Replacements in a helical minibinder against a Phyllobacteriaceae transcriptional regulator

The surface covered by the binder consisted of a largely polar helix, two neighbouring strands and the loop between those strands. It belonged to a transcriptional regulator from Phyllobacteriaceae, possibly one domain of a longer protein, and the binder laid two helices across it. All structures and binding changes described here were predicted by computation, and none was observed in an experiment.

Target sequence: MNISTNILAASDTRDADLAAALGALAHPARISILRHLAQHEACCCRDVVERIDLAQSTVSQHLKVLVSAGLVLYEPQNRRSRYSVNRPVLDRLSRQVGALLTSCCATPA

Starting binder, 65 residues: SAEERVARKRRLFEIHLYIDNRFNREIARVAASPGGDPALLARLRRMQDRSTERFFRIEDLIDEQ

A model of the two together, with the target as the first chain:
Amino acid sequence: MNISTNILAASDTRDADLAAALGALAHPARISILRHLAQHEACCCRDVVERIDLAQSTVSQHLKVLVSAGLVLYEPQNRRSRYSVNRPVLDRLSRQVGALLTSCCATPA
Amino acid sequence: SAEERVARKRRLFEIHLYIDNRFNREIARVAASPGGDPALLARLRRMQDRSTERFFRIEDLIDEQ
């Protein structure tokens, strides 16, 4: 466990951040919300509620989970409030997951 | 001004997110407790819903200013 302990200490923050991002996606409703926001450039919560068969408070809770994980942005505007996908973060997450899976499938040199 | 309303809504959202995260932690704690307590869980969820409703109401009030 000594090698594993050192590796975990050095990489714990990055793995924890990755796990938090993936955990935010680990719900069918949040995947649907993220897909909707990606297709409809910046929506208010009401617009999402109209498209997703869930109560407004439930949609708001899911949006907050996504915002807390950095996957969605809350963008207040004058007389409007919008949510949008955080495209740079989603792009980085895609690369991180891809790299992880590729490295796990690679034959040791 | 428009800039002031935007700034107030951003601060409001930050406060609301903090409050909502505290509800999430307490709900998780009670849900994990041996023996359970369904009445307490239901009450915490209703309080969280009311907090969310308040956020939307205040957001609207800021926009009306």

The binder's first helix ran from the target's loop at Asn78, past Pro76 and Tyr74, to Lys64. Its second helix returned from the target's Gln61 and Ser60 toward Arg79. Each variant was compared with the parent, meaning the best design up to that point.

The first variant carried N24D, at a first-helix asparagine with no lasting contact with the target. The replacement was predicted to be harmless but of no clear benefit, and the parent was retained. Asp24 formed a salt bridge with the target's Lys64. An exposed ion pair may only just repay the cost of displacing water from its charges.

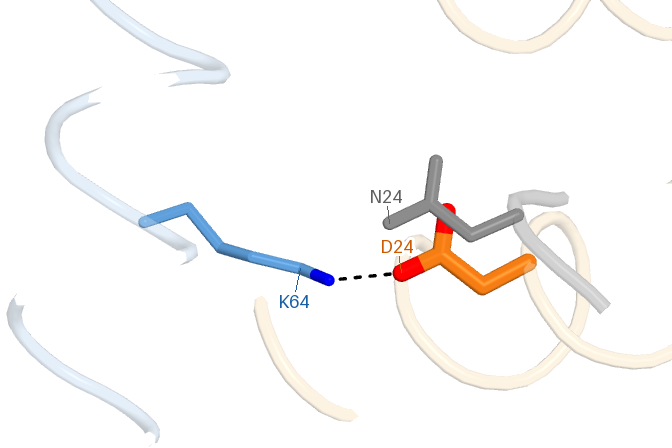
N24D beside the target's Lys64, with the old side chain in gray, the new one in orange and target residues in blue. These views use one predicted model apiece and draw its polar contacts as dashes; the discussion ignores those that don't recur across predictions.

V6E, F13P and F56L came together. Val6 had rested on the target's Pro76 and Gln77, Phe13 on its Val67, Tyr74 and Tyr83, and Phe56 on its Ser60. Predicted binding was far weaker, and the variant could not be placed reliably on the target. Proline was a natural suspect, since it disrupts a helix and here displaced a well-connected ring, but the three effects were not separated.

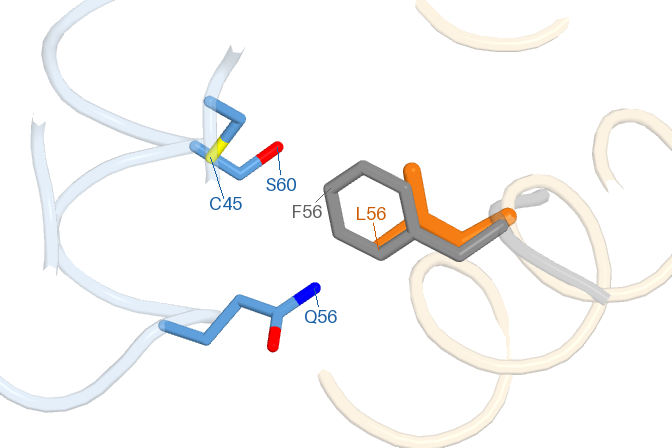
F56L with the target's Cys45, Gln56 and Ser60, the variant laid onto the earlier design's pose.

E59F removed a second-helix glutamate that hydrogen-bonded to the target's Tyr74 and Ser81. This was expected to hurt, and the binding geometry became uncertain. Phenylalanine cannot accept those bonds, so the two hydroxyl groups probably needed a polar partner more than added bulk.

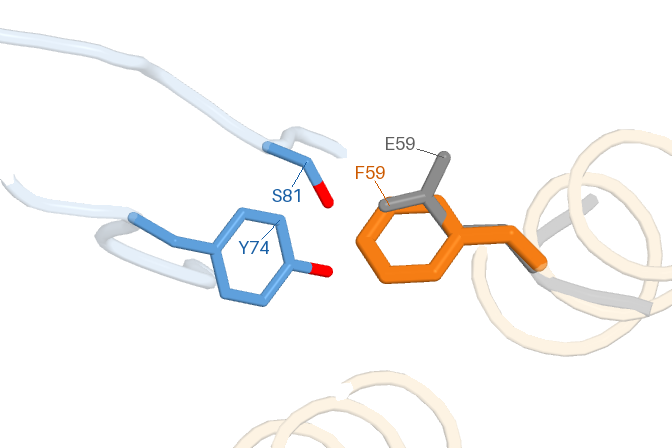
E59F with the target's Tyr74 and Ser81, the variant overlaid on the earlier design's pose.

In R10K, the arginine lying against the target's Pro76 became lysine. The variant was inferior by the score and had no dependable docked structure. As the charge was preserved, the shape or hydrogen-bonding range of arginine's flat guanidinium group may have mattered.

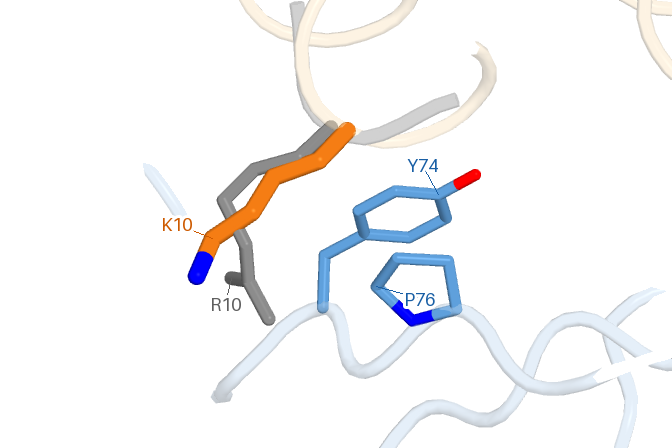
R10K near the target's Tyr74 and Pro76.

L17A shortened a first-helix leucine that leaned on the target's Lys64. It was predicted to boost binding greatly, and the variant became the parent. Ala17 made no lasting contact itself, but three appeared elsewhere: Arg10 formed a salt bridge with the target's Glu75, Asn24 hydrogen-bonded to its Ser68, and Asp49 met its Gln61. Removing bulk may have let the helices settle more favorably, while alanine kept a strong preference for helix.

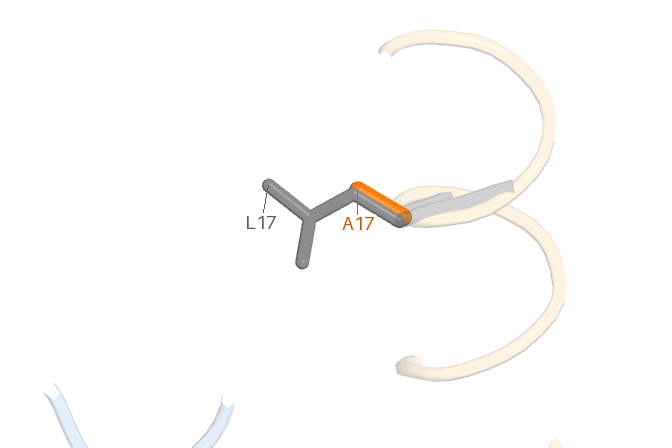
L17A, with the old binder laid onto the new pose and no target residue near enough to draw.

H16Y, Q48R and E53D were then combined. In the new parent, His16 and Gln48 only grazed the target's Lys64, and Glu53 only grazed its Gln61. The set was predicted to be very harmful. Tyr16 lay against the lysine, but Arg48 brought a like charge near it, Asp53 had no steady partner, and Asp49 lost the target's Gln61. Repulsion could have contributed, though no single replacement could be blamed.

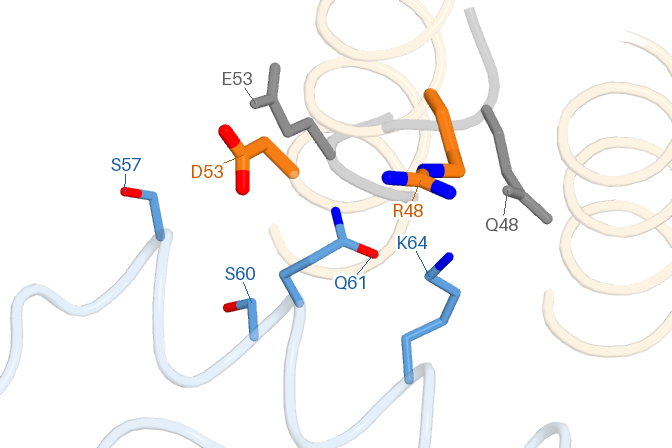
Q48R and E53D with the target's Ser57, Ser60, Gln61 and Lys64.

Q48R was also tried alone, replacing the glutamine at the fringe of the target's Lys64. Predicted binding was again much weaker. Arg48 found no stable contact, and although His16 moved against the lysine, Asp20 lost its salt bridge to it and Asn24 lost its bond to the target's Ser68. In this parent, the arginine apparently unsettled the polar network around the lysine.

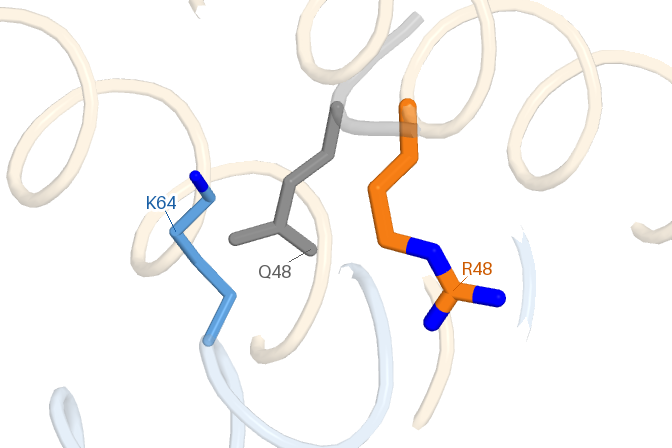
Q48R near the target's Lys64.

Another variant joined Q48R to N24D and L61A. Besides changing Gln48, it altered Asn24, now bonded to the target's Ser68, and Leu61, which had no regular target contact. It was far inferior by the score, with no trustworthy placement. Q48R had done similar damage alone, so the result said little about its companions.

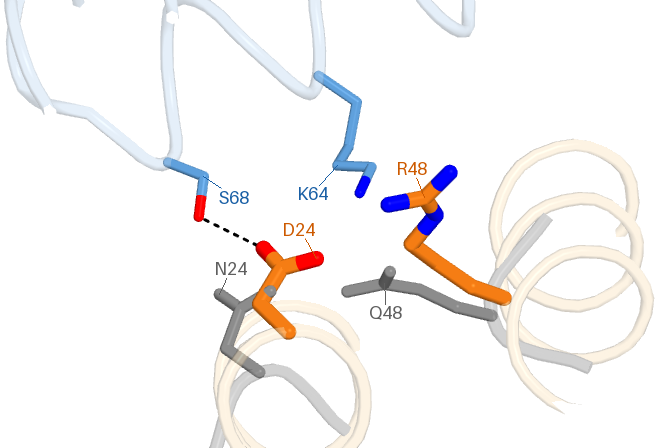
N24D and Q48R with the target's Lys64 and Ser68.

V6L, N24L and F56Q changed three contacts at once: Val6 with the target's Pro76, Gln77 and Asn78, Asn24 with its Ser68, and Phe56 with its Ser60. Together they were expected to hurt badly, and the complex could not be modelled with confidence. Leucine at 24 could not keep the hydrogen bond, and glutamine at 56 offered less nonpolar surface. Either was a plausible cost.

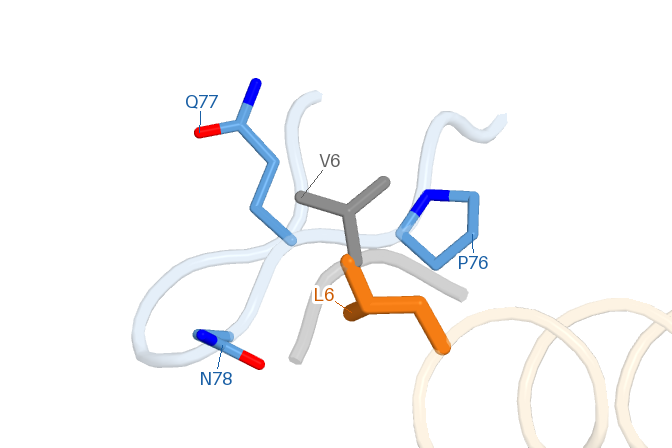
V6L beside the target's Pro76, Gln77 and Asn78.

D20Q, E59L and D60P each removed an acid. Asp20 had paired with the target's Lys64, Glu59 with its Tyr74 and Ser81, and Asp60 with its Arg46. The combination was predicted to diminish binding sharply, and no reliable arrangement emerged. Giving up two salt bridges and both hydroxyl partners, while putting proline in a helix, offered several possible causes.

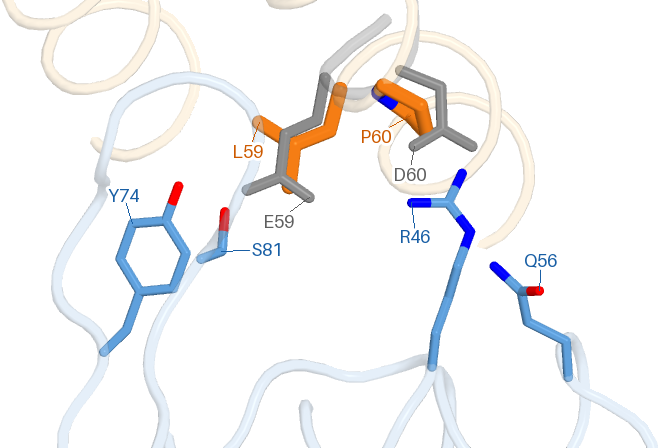
E59L and D60P with the target's Arg46, Gln56, Tyr74 and Ser81, the variant laid onto the earlier design's pose.

E53R reversed the charge of a second-helix residue that brushed the target's Gln61. Predicted binding fell to a much weaker level. Arg53 only skimmed the target's Ser57, and the distant bond from Asn24 to the target's Ser68 disappeared. These small changes did not account well for so large a loss.

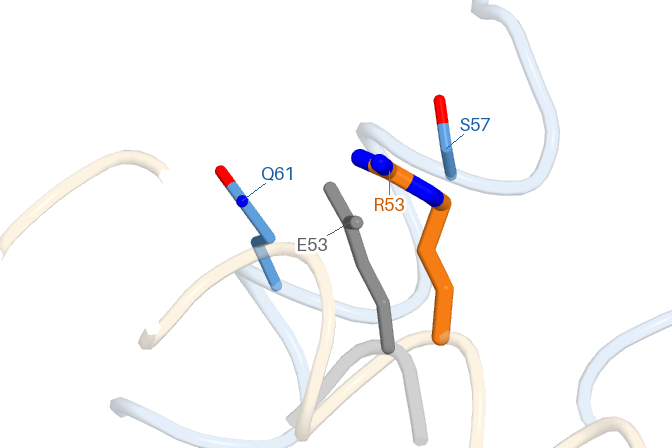
E53R with the target's Ser57 and Gln61.

D63Q altered the end of the second helix, where Asp63 lay against the target's Arg79 and made hydrogen bonds with it involving both backbones. The replacement was predicted to be strongly harmful and left the binder's position unresolved. A short, negative side chain probably suited this arginine-rich loop better than a longer, neutral one.

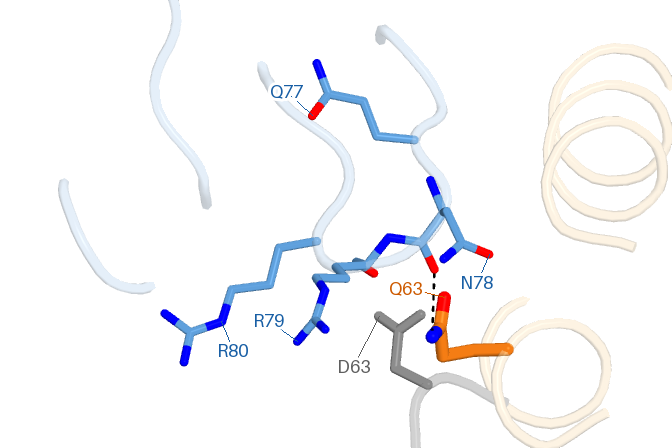
D63Q beside the target's Gln77, Asn78, Arg79 and Arg80.

S1N, T52D and F56D were made together. Ser1 had no persistent contact, Thr52 sat against the target's Gln61 and Lys64, and Phe56 covered its Ser60. The variant proved far inferior by the score and lacked a convincing bound structure. Two new carboxylates on neighbouring turns of the contact face may have been costly to shield from water.

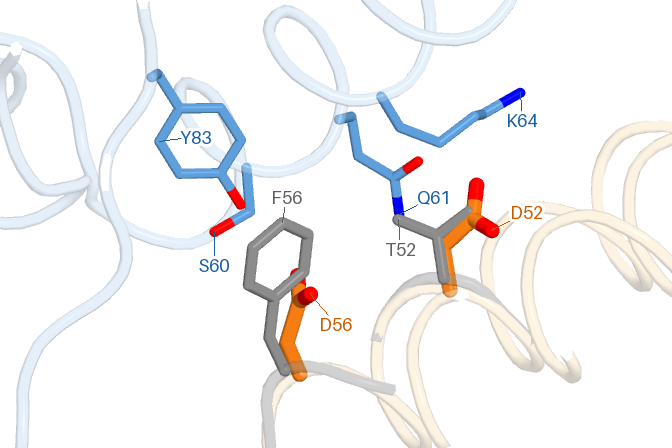
T52D and F56D with the target's Ser60, Gln61, Lys64 and Tyr83, the variant overlaid on the earlier design's pose.

H16Y and Q48R returned, this time with F56L. His16 and Gln48 had been in marginal contact with the target's Lys64, and Phe56 had rested on its Ser60. Predicted binding was stronger, and all three were carried forward. Tyr16 hydrogen-bonded to the target's Ser60 and lay along its Lys64, Arg48 met its Gln61, and Leu56 touched its Gln56 and Ser60. Phe13, Ala17 and Asn21 also gained contact with the lysine, while the links from Val6, Arg10 and Asn24 to the target's Asn78, Glu75 and Ser68, respectively, were lost.

The same replacements at 16 and 48 had fared badly alongside E53D. The smaller leucine may have allowed a fit that accommodated them, but F56L was never tested alone, and the gain belonged to the set.

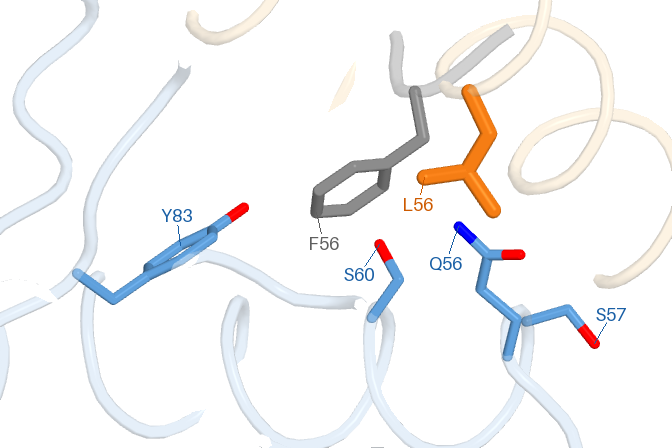
F56L with the target's Gln56, Ser57, Ser60 and Tyr83.

R45K exchanged one basic residue for another at a second-helix position with no sustained target contact. It was predicted to diminish binding severely. Lys45 made no steady contact either. Val6 and Arg10 recovered their earlier links and Asp20 bonded to the target's Ser68, but Tyr16 lost the target's Ser60, and Phe13 and Ala17 left its Lys64. The contacts did not reveal why this position should shift the fit.

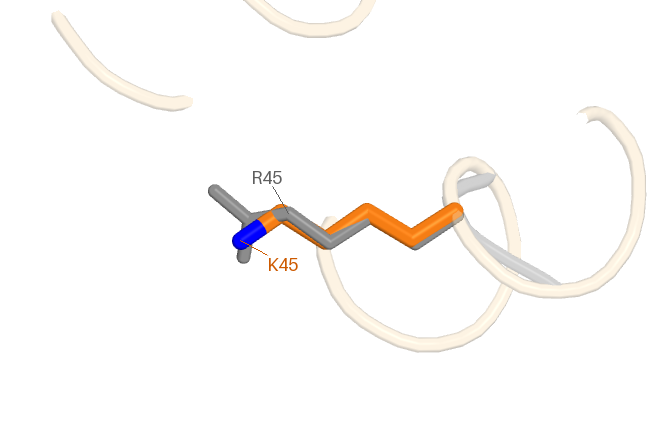
R45K, with the old binder laid onto the new pose and no target residue within drawing range.

R48H replaced the arginine now resting on the target's Gln61. This was expected to hurt greatly, and the binder no longer had a well-defined placement. The shorter, stiffer histidine may have been unable to reproduce the contact that arginine made in this parent.

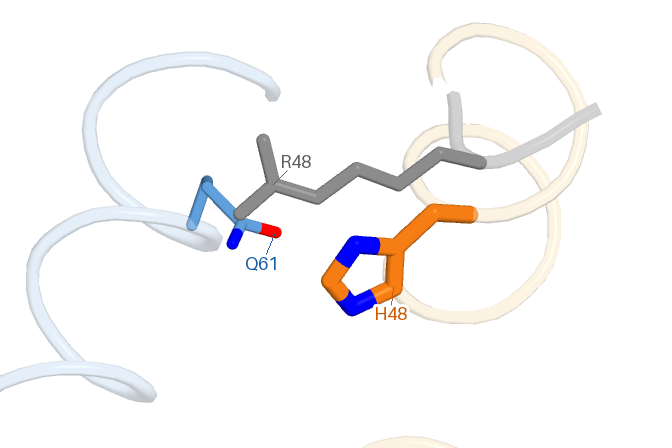
R48H beside the target's Gln61.

N24D was revisited in the current parent, where Asn24 only brushed the target's Lys64. It was predicted to be helpful, and the variant became the parent. Asp24 formed a salt bridge with the lysine, and Asn21 gained a hydrogen bond to the target's Ser68, although Arg48 now lay near the lysine's like charge. The same salt bridge had brought no clear gain in the starting design. Its value probably depended on the altered surroundings, perhaps because the acid now offset the nearby arginine.

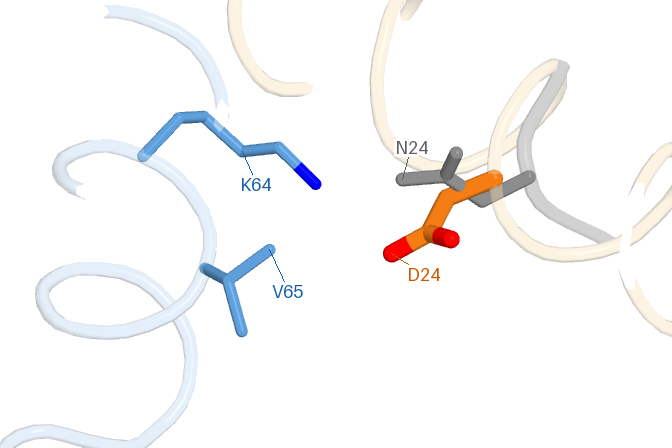
N24D with the target's Lys64 and Val65.

A2S, K9E and N21A all fell in the first helix. Ala2 had touched the target's Asn78, and Asn21 had bonded to its Lys64 and Ser68. Lys9 had lain on the target's Pro76 while bonding to its Ser81 and the backbone of its Gln77 and Arg80. The variant was inferior by the score. Ser2 and Ala21 had no stable contacts, and Glu9 kept only the proline. Arg10, Phe13 and Phe55 gained contacts, while Arg5, Val6 and Tyr16 each lost one. Glutamate cannot donate hydrogen bonds as lysine does, which made K9E a likely but unproven contributor.

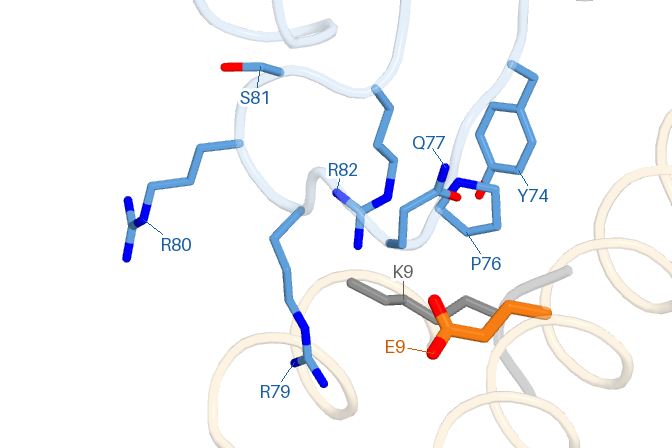
K9E with the target's Tyr74, Pro76, Gln77, Arg79, Arg80, Ser81 and Arg82.

V6I, F13Y and Y16K were introduced together. Val6 had contacted the target's Pro76 and Gln77, Phe13 its Lys64, Val67 and Tyr74, and Tyr16 its Ser60 and Lys64. Predicted binding was much weaker, with no credible docking. Lys16 could have repelled the target's lysine, and the larger side chains at 6 and 13 could have crowded their sites.

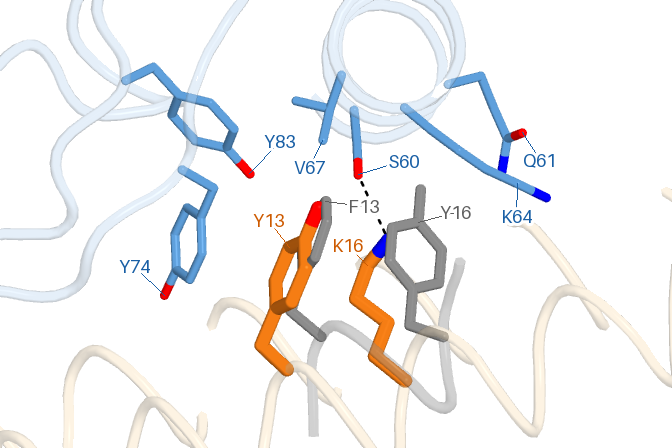
F13Y and Y16K with the target's Ser60, Gln61, Lys64, Val67, Tyr74 and Tyr83.

The best design overall carried H16Y, L17A, N24D, Q48R and F56L. It was far superior to the starting binder by the score, and its interface was predicted with confidence.

Final binder: SAEERVARKRRLFEIYAYIDNRFDREIARVAASPGGDPALLARLRRMRDRSTERFLRIEDLIDEQ

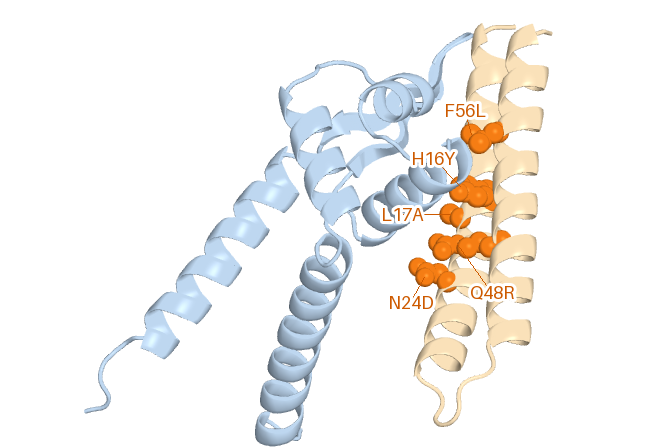
The whole final complex, with the target in pale blue, the binder in pale orange and side chains that differ from the start as orange spheres.

The predictions favored a binder that surrounded the target's Lys64 with complementary chemistry: acids at binder positions 20 and 24, a hydrogen-bonding amide at 21, aromatic rings at 13 and 16, and a small residue at 17. Phe13 also covered the target's Val67 and Tyr74. Along the rest of the target's helix, the preferred design placed Leu56 over Ser60, and Arg48, Asp49 and Thr52 around Gln61. Arginine at 48 was favored only in the company of Tyr16 and Leu56.

On the strands and loop, the predictions favored keeping Val6 and Arg10 against the target's Pro76, Lys9 as a donor to its backbone, Glu59 as an acceptor for its Tyr74 and Ser81, and Asp63 at its Arg79. They argued against removing these polar partners, restoring a bulky leucine at 17, or putting arginine at 53. Helical prolines and acids at 52 and 56 were also disfavored, though tested only in combinations. Even swapping arginine for lysine at 10 or 45 weakened predicted binding, so preserving charge alone was not enough.